The surface we are looking at belongs to a bacterial Rieske domain-containing protein. It combines strands bearing acidic side chains with loops rich in histidine and proline, and our binder, a 117-residue nanobody, covers parts of both. Every structure and binding effect here is computed, with nothing measured.

Here is the target: MPEFVKVARTDDIPAGQARMVEVNGKEIALFNVGGSLHAIDNTCTHVGGPLCEGEIEGVEVTCPWHGAVFDVTTGQVLGPPAGQGVSRYNVRVDGLDIEVEV

And our starting nanobody: QVQLQESGGGLVQAGGSLRLSCKASGITSRIKTMTWYRQAPGKERELVALITRRGIIYTVDSVKGRFTISRDNVQNTVYLEMNNLKPEDTAVYYCNAWIRGSYEEYWGQGTQVTVSS

Predicted structure:
Amino acid sequence: MPEFVKVARTDDIPAGQARMVEVNGKEIALFNVGGSLHAIDNTCTHVGGPLCEGEIEGVEVTCPWHGAVFDVTTGQVLGPPAGQGVSRYNVRVDGLDIEVEV
Amino acid sequence: QVQLQESGGGLVQAGGSLRLSCKASGITSRIKTMTWYRQAPGKERELVALITRRGIIYTVDSVKGRFTISRDNVQNTVYLEMNNLKPEDTAVYYCNAWIRGSYEEYWGQGTQVTVSS
Repeated sequence: MPEFVKVARTDDIPAGQARMVEVNGKEIALFNVGGSLHAIDNTCTHVGGPLCEGEIEGVEVTCPWHGAVFDVTTGQVLGPPAGQGVSRYNVRVDGLDIEVEV
Repeated sequence: QVQLQESGGGLVQAGGSLRLSCKASGITSRIKTMTWYRQAPGKERELVALITRRGIIYTVDSVKGRFTISRDNVQNTVYLEMNNLKPEDTAVYYCNAWIRGSYEEYWGQGTQVTVSS
């Protein structure tokens, strides 16, 4: 059954930044967009580039390898060369802990 | 608003070269990614190459080594240098722009490239 898992602390991810966390063997990218935390798969659906290392503009992250664009709030693909979105995960903050539902 | 105008298409013999241009006008400072697509008769529109505002380049395998995308930020123009052209490169080539901070994209009208054998 899905459950929330502690993955980071709130001060680990300042606004405008992202961090990869690993949960049950999955690489999940956490994005802090204006104080709101969002979680999507870290692996770009094109050829596997690390989304947590991509440029963040608003809710958009650009994969650093070939420029695919994803919406970090929904996981939707927004620009080529990726053709499929990534999975999105629910995130909550409990005190100073960031938790992701997996 | 962004407007895109392609130019440089035409008829060329196999093995020949063409340079396509895509001039952007309007609020061009918001463009994140410029992309060339092409569509052959009866086929789906397909990605050819892209260049991001920060200079990330991607070129599809079928034209890699033959086509080169580049950008002139002063002229707000993106180029597609096409070398060693083949009949299968025959298509309408479209320029596309993705806008930073929104889900907006803009398309040019297209320019015809015809490669004769």

Numbering runs sequentially along each chain, without an antibody scheme. Swaps are always in the binder, and each candidate is built from and compared with the parent sequence, the best design so far.

## Candidate 1: Tyr103Phe

Note that Tyr103Phe, in CDR3, weakens predicted affinity. The tyrosine hydrogen-bonds to target Asp71 and rests against Leu78; with phenylalanine, no reliable pose emerges. Only the hydroxyl is missing, so a polar tip probably helps here.

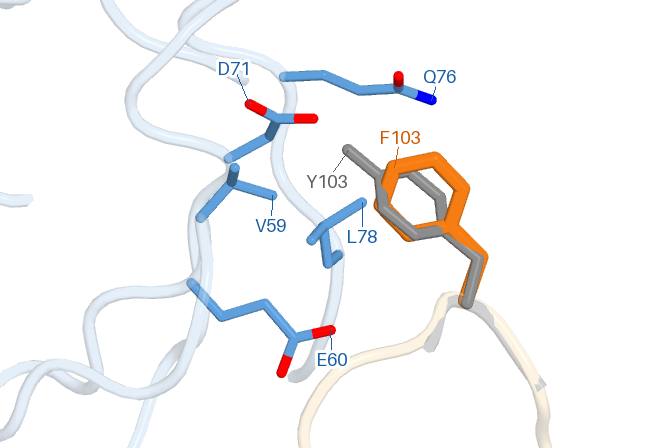
Tyr103Phe near target Asp71, Gln76 and Leu78, with the old side chain gray, the new orange and target residues blue. In every panel, a dashed line is a polar contact in that particular model; only those that persist from model to model count as bonds in the text.

## Candidate 2: Trp98Lys

Against the target, the Trp98Lys variant is predicted to perform about on par with the parent. This CDR3 tryptophan lies against target Leu78 and Gly79, whereas lysine finds no lasting partner. The binder also docks differently, so the tie says little about the ring's worth. We keep tryptophan.

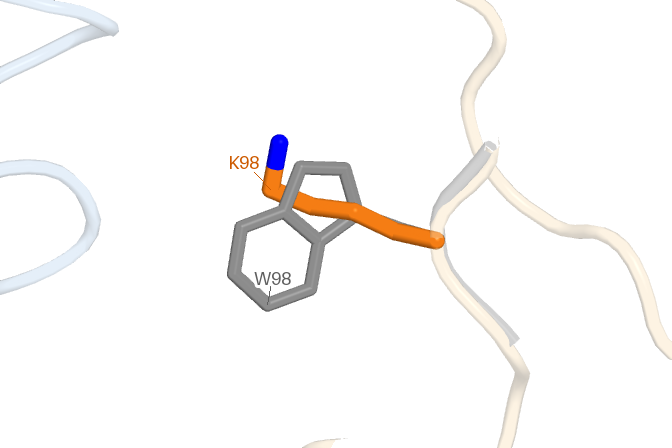
Trp98Lys, with the old binder laid onto the new pose and no target residue near enough to draw.

## Candidate 3: Arg54Tyr

The way I see it, Arg54Tyr in CDR2 is a gain for predicted binding. Arginine leans on target Glu55 and forms a salt bridge with it. Tyrosine gives up the bridge but covers both Glu55 and Thr62, and hydrogen-bonds to Glu57. Broader coverage seems to outweigh charge pairing. This becomes the parent sequence.

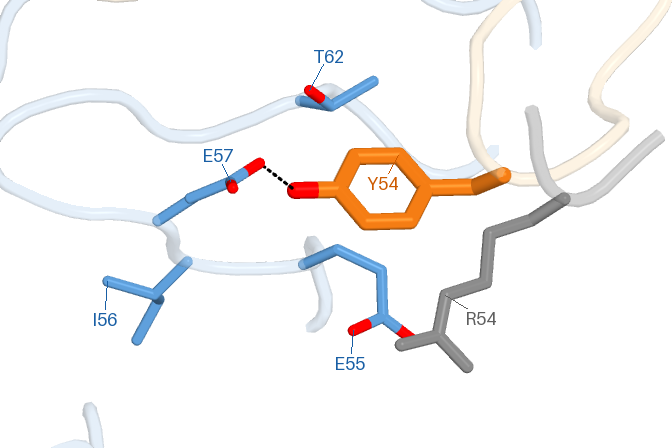
Arg54Tyr beside target Glu55, Glu57 and Thr62.

## Candidate 4: Thr33Ile, Arg53His, Tyr103Arg

The binder bearing Thr33Ile, Arg53His and Tyr103Arg is predicted to badly underperform the parent. There, Thr33 in CDR1 grazes target Val69, Arg53 in CDR2 pairs with Glu57, and Tyr103 engages Asp71, Gln76 and Leu78. The variant has no trustworthy pose, and we cannot single out a culprit.

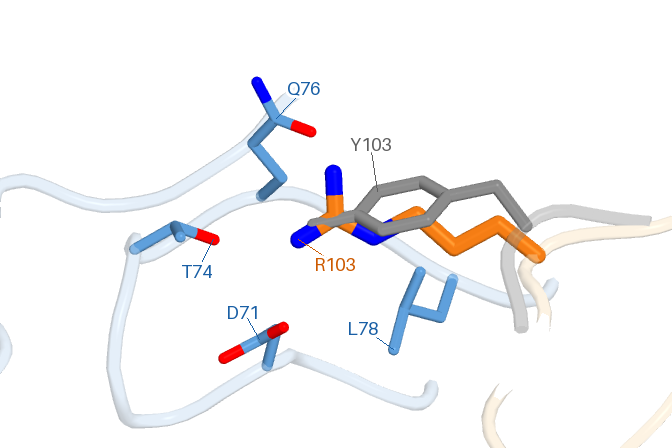
Tyr103Arg, laid onto the parent's pose, near target Asp71, Gln76 and Leu78.

## Candidate 5: Thr28Ile, Thr35Val, Tyr103Arg

So, Thr28Ile, Thr35Val and Tyr103Arg versus the parent: the variant is predicted to bind far tighter. In CDR1, position 28 stays off the target and position 35 still just brushes Pro80. Arg103 stays against target Gln76 and Leu78, but trades hydrogen bonds to Asp71 and Gln76 for one to the Val77 backbone.

Elsewhere, binder Lys32 gains a hydrogen bond to the target's Leu78 backbone, and the binder's Ser102 backbone gains one to Glu60, while Tyr54 and Arg100 loosen their hold on Glu57. The credit is shared, and all three swaps carry forward.

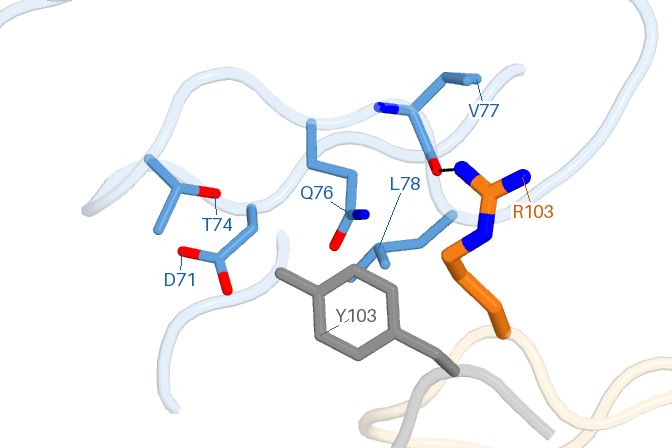
Tyr103Arg beside target Gln76, Val77 and Leu78.

## Candidate 6: Tyr54Lys, Ile57Asn, Arg100Asn

The Tyr54Lys, Ile57Asn, Arg100Asn mutant should, by prediction, bind much less avidly. Lys54 keeps target Glu55 but loses Thr62. In CDR3, Asn100 touches Glu57 without arginine's salt bridge, while CDR2's Asn57 newly skims Trp65 and His66. Binder Lys32 picks up Glu57, but binder Thr52 and Ile56 leave Gly67. The losses may add up.

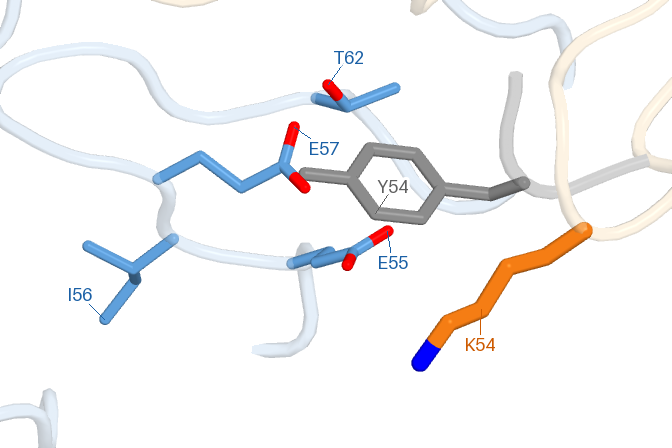
Tyr54Lys near target Glu55, Glu57 and Thr62.

## Candidate 7: Lys32Asn, Tyr54Ser, Gly101Ser

Note that Lys32Asn, Tyr54Ser and Gly101Ser together sharply weaken predicted affinity, leaving no dependable pose. In the parent, Lys32 pairs with target Glu60 and reaches Val69 and Leu78, Tyr54 covers Glu55 and Thr62, and the backbone of CDR3's Gly101 bonds to Glu60. Lost charge, reach or loop flexibility could each contribute.

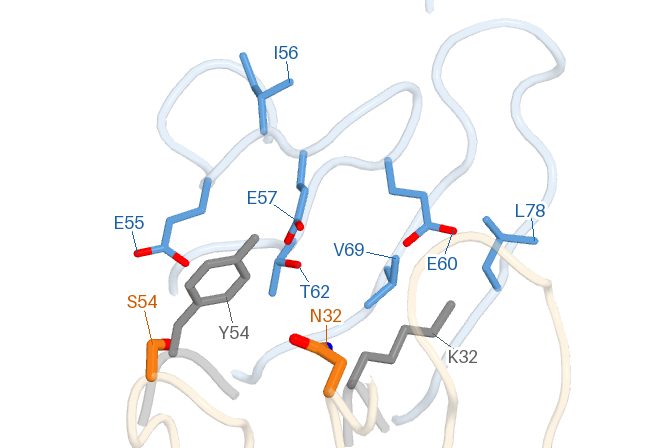
Lys32Asn and Tyr54Ser near target Glu55, Glu60, Thr62 and Val69.

## Candidate 8: Arg53Lys

Against the target, Arg53Lys is expected to perform level with the parent. Lysine preserves the salt bridge to target Glu57, and binder Tyr54 regains its hydrogen bond there. Either long cation apparently serves, and arginine stays.

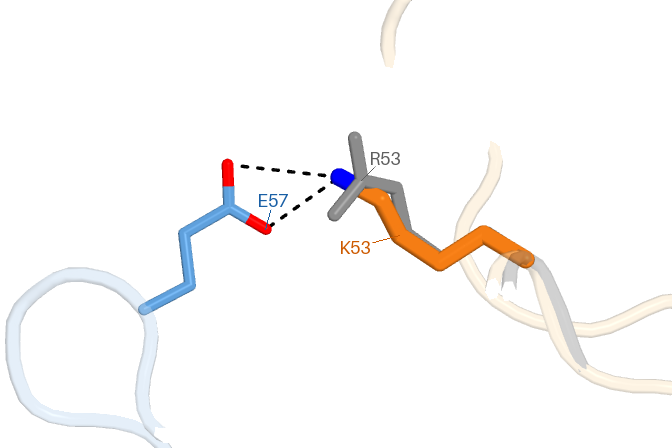
Arg53Lys beside target Glu57.

## Candidate 9: Leu50Pro, Tyr54Phe

As I see it, Leu50Pro with Tyr54Phe is a large loss for predicted binding. Leu50, in CDR2, sits against target Pro80 and Pro81; proline reaches only Pro80 and may strain the binder's backbone. Phe54 keeps Glu55 but loses Thr62, hinting that the ring alone is not enough, though the swaps are not separated.

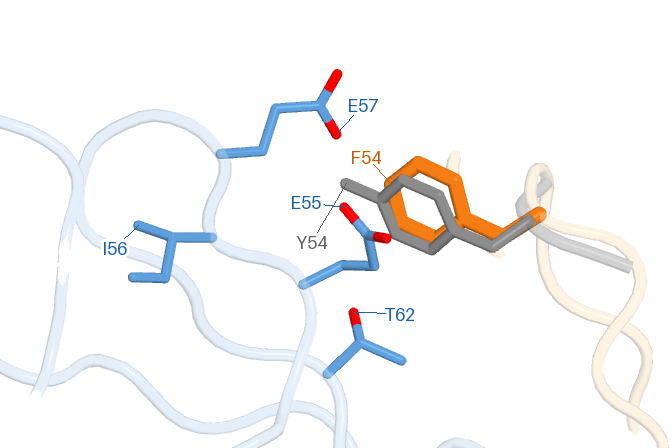
Tyr54Phe near target Glu55, Glu57 and Thr62.

## Candidate 10: Leu50Arg, Ile56Ser, Arg100Ile

The binder bearing Leu50Arg, Ile56Ser and Arg100Ile falls far short of the parent in prediction, with no credible pose. Leu50's greasy contact with the target prolines gives way to a charge, CDR2's Ile56 shrinks where it meets Pro64, His66 and Gly67, and position 100 can no longer pair with Glu57. Any could be costly.

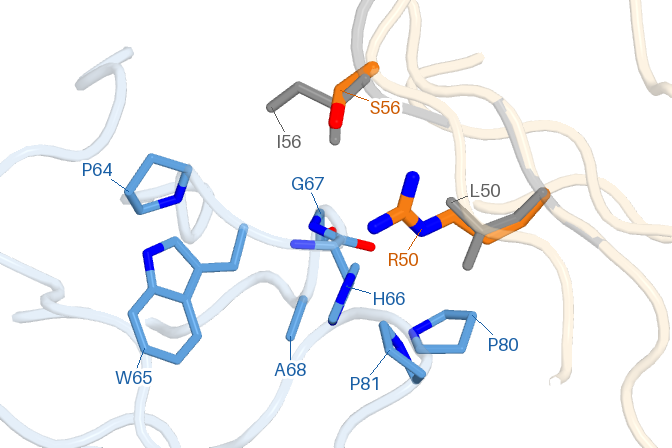
Ile56Ser and Leu50Arg, laid onto the parent's pose, near target Pro64, His66, Gly67, Pro80 and Pro81.

## Candidate 11: Leu50Phe, Tyr58Leu

So, Leu50Phe plus Tyr58Leu versus the parent: predicted binding is far weaker, and the pose is unresolved. Leu50 normally meets target Pro80 and Pro81, and CDR2's Tyr58 nestles against His46, His66 and Pro81. Both replacements are hydrophobic, so shape may matter as well as greasiness.

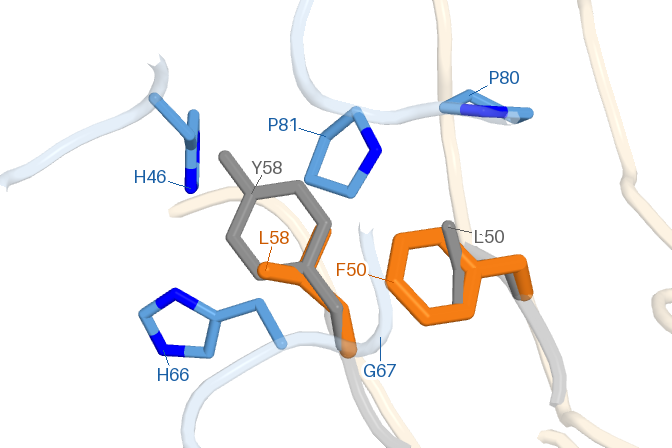
Leu50Phe and Tyr58Leu, laid onto the parent's pose, near target His46, His66, Pro80 and Pro81.

## Candidate 12: Val35Trp, Leu50Ala, Tyr58Glu

The Val35Trp, Leu50Ala, Tyr58Glu mutant is expected to bind far less avidly, again without a convincing pose. Bulk arrives where valine just reaches target Pro80, alanine shortens the contact with both prolines, and a charge replaces the ring facing the histidines. Together they plausibly spoil the fit.

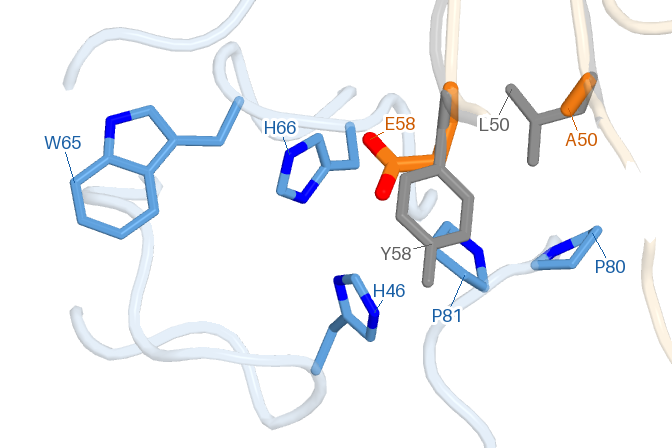
Tyr58Glu and Leu50Ala, laid onto the parent's pose, near target His46, His66, Pro80 and Pro81.

## Candidate 13: Leu50Phe, Arg100Asn

Note that Leu50Phe with Arg100Asn greatly weakens predicted affinity, and docking is uncertain. Asparagine cannot make Arg100's salt bridge to target Glu57. But Candidate 6 holds a pose with that swap, so I suspect phenylalanine crowds target Pro80 and Pro81, where leucine fits.

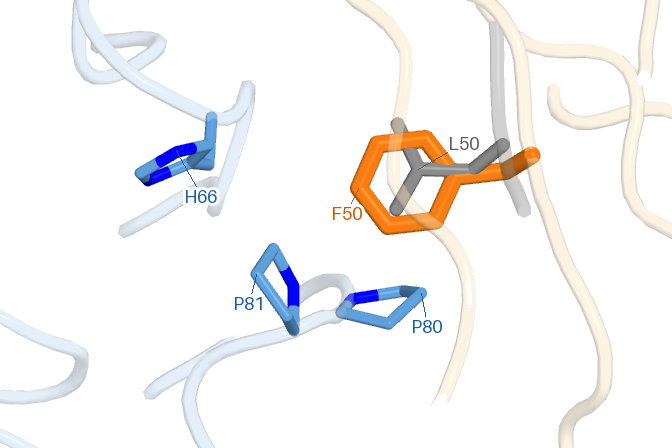
Leu50Phe near target His66, Pro80 and Pro81.

## Candidate 14: Tyr54Arg, Glu104Asp

Against the target, the Tyr54Arg, Glu104Asp variant performs worse than the parent in prediction. Arg54 restores the salt bridge to target Glu55 but loses Thr62, and the hydrogen bonds from binder Ser102 to Glu60 and Arg103 to Val77 disappear. Neither acid at CDR3 position 104 holds the target, so suspicion falls on 54.

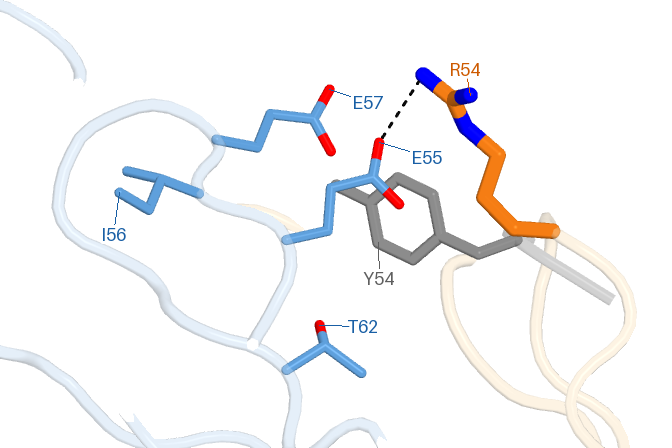
Tyr54Arg near target Glu55, Glu57 and Thr62.

## Candidate 15: Tyr58Val

To my eye, Tyr58Val is a major loss for predicted binding, with no reliable pose remaining. Here we have a lone swap. Short, branched valine presumably cannot span target His46, His66 and Pro81 as the flat ring does.

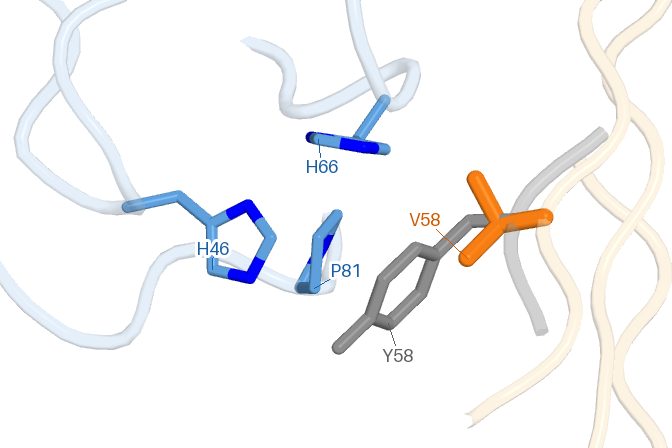
Tyr58Val near target His46, His66 and Pro81.

## Candidate 16: Tyr54Arg

The binder bearing only Tyr54Arg is predicted to underperform the parent heavily. Arginine again pairs with target Glu55 at the expense of Thr62, and binder Arg103 loses its bond to Val77. This supports tyrosine's broader coverage. Candidate 14's milder drop also suggests that Glu104Asp helps, for reasons the contacts don't show.

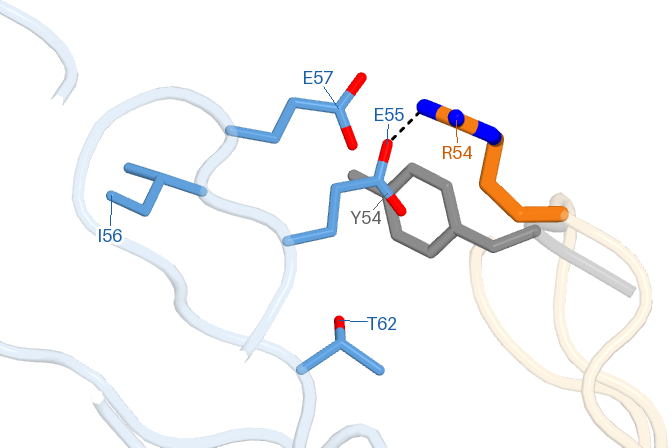
Tyr54Arg alone, near target Glu55, Glu57 and Thr62.

## Candidate 17: Arg53His, Glu104Asp

So, Arg53His plus Glu104Asp versus the parent: the variant is predicted to bind tighter. His53 replaces the salt bridge to target Glu57 with a hydrogen bond, Asp104 makes no lasting contact, and binder Arg103 lets go of Val77. The contacts don't explain the gain, and neither swap is tested alone. Both carry forward.

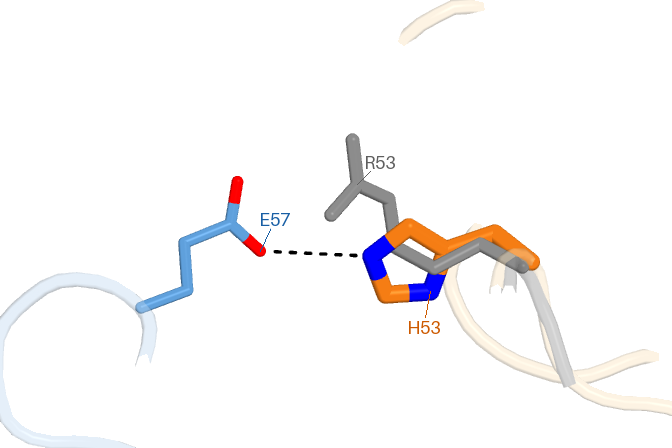
Arg53His beside target Glu57.

## What this target wants

That candidate is our best overall. It carries Thr28Ile, Thr35Val, Arg53His, Arg54Tyr, Tyr103Arg and Glu104Asp, docks confidently in the model, and is predicted to bind far better than the start.

Its sequence is: QVQLQESGGGLVQAGGSLRLSCKASGIISRIKTMVWYRQAPGKERELVALITHYGIIYTVDSVKGRFTISRDNVQNTVYLEMNNLKPEDTAVYYCNAWIRGSRDEYWGQGTQVTVSS

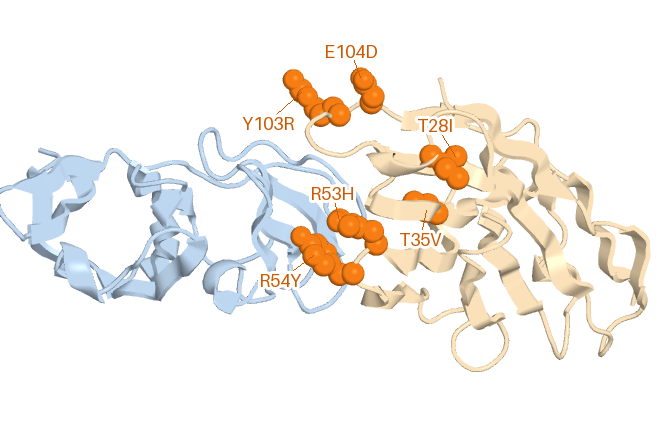
The final complex, with the target pale blue, the binder pale orange and side chains that differ from the start as orange spheres.

On the target's loops, the predictions favor well-fitted hydrophobic and aromatic side chains: binder Leu47 and Leu50 against Pro80 and Pro81, Ile56 against Pro64 and His66, Trp98 along Leu78, and Tyr58 among His46, His66 and Pro81. Binder position 103, by Leu78, seems to want length with a polar tip.

On the acidic strands, they favor binder Lys32 and Arg100 facing Glu60 and Glu57, a hydrogen-bond donor at 53, and tyrosine at 54 across Glu55 and Thr62.

Lone swaps argue against valine at 58, phenylalanine at 103 and arginine at 54. Replacing Leu50, Lys32, Ile56 or Arg100 also looks risky, though that evidence comes only from combinations. Even on an acidic surface, these predictions do not reward every salt bridge, so avoid trading a good fit for one.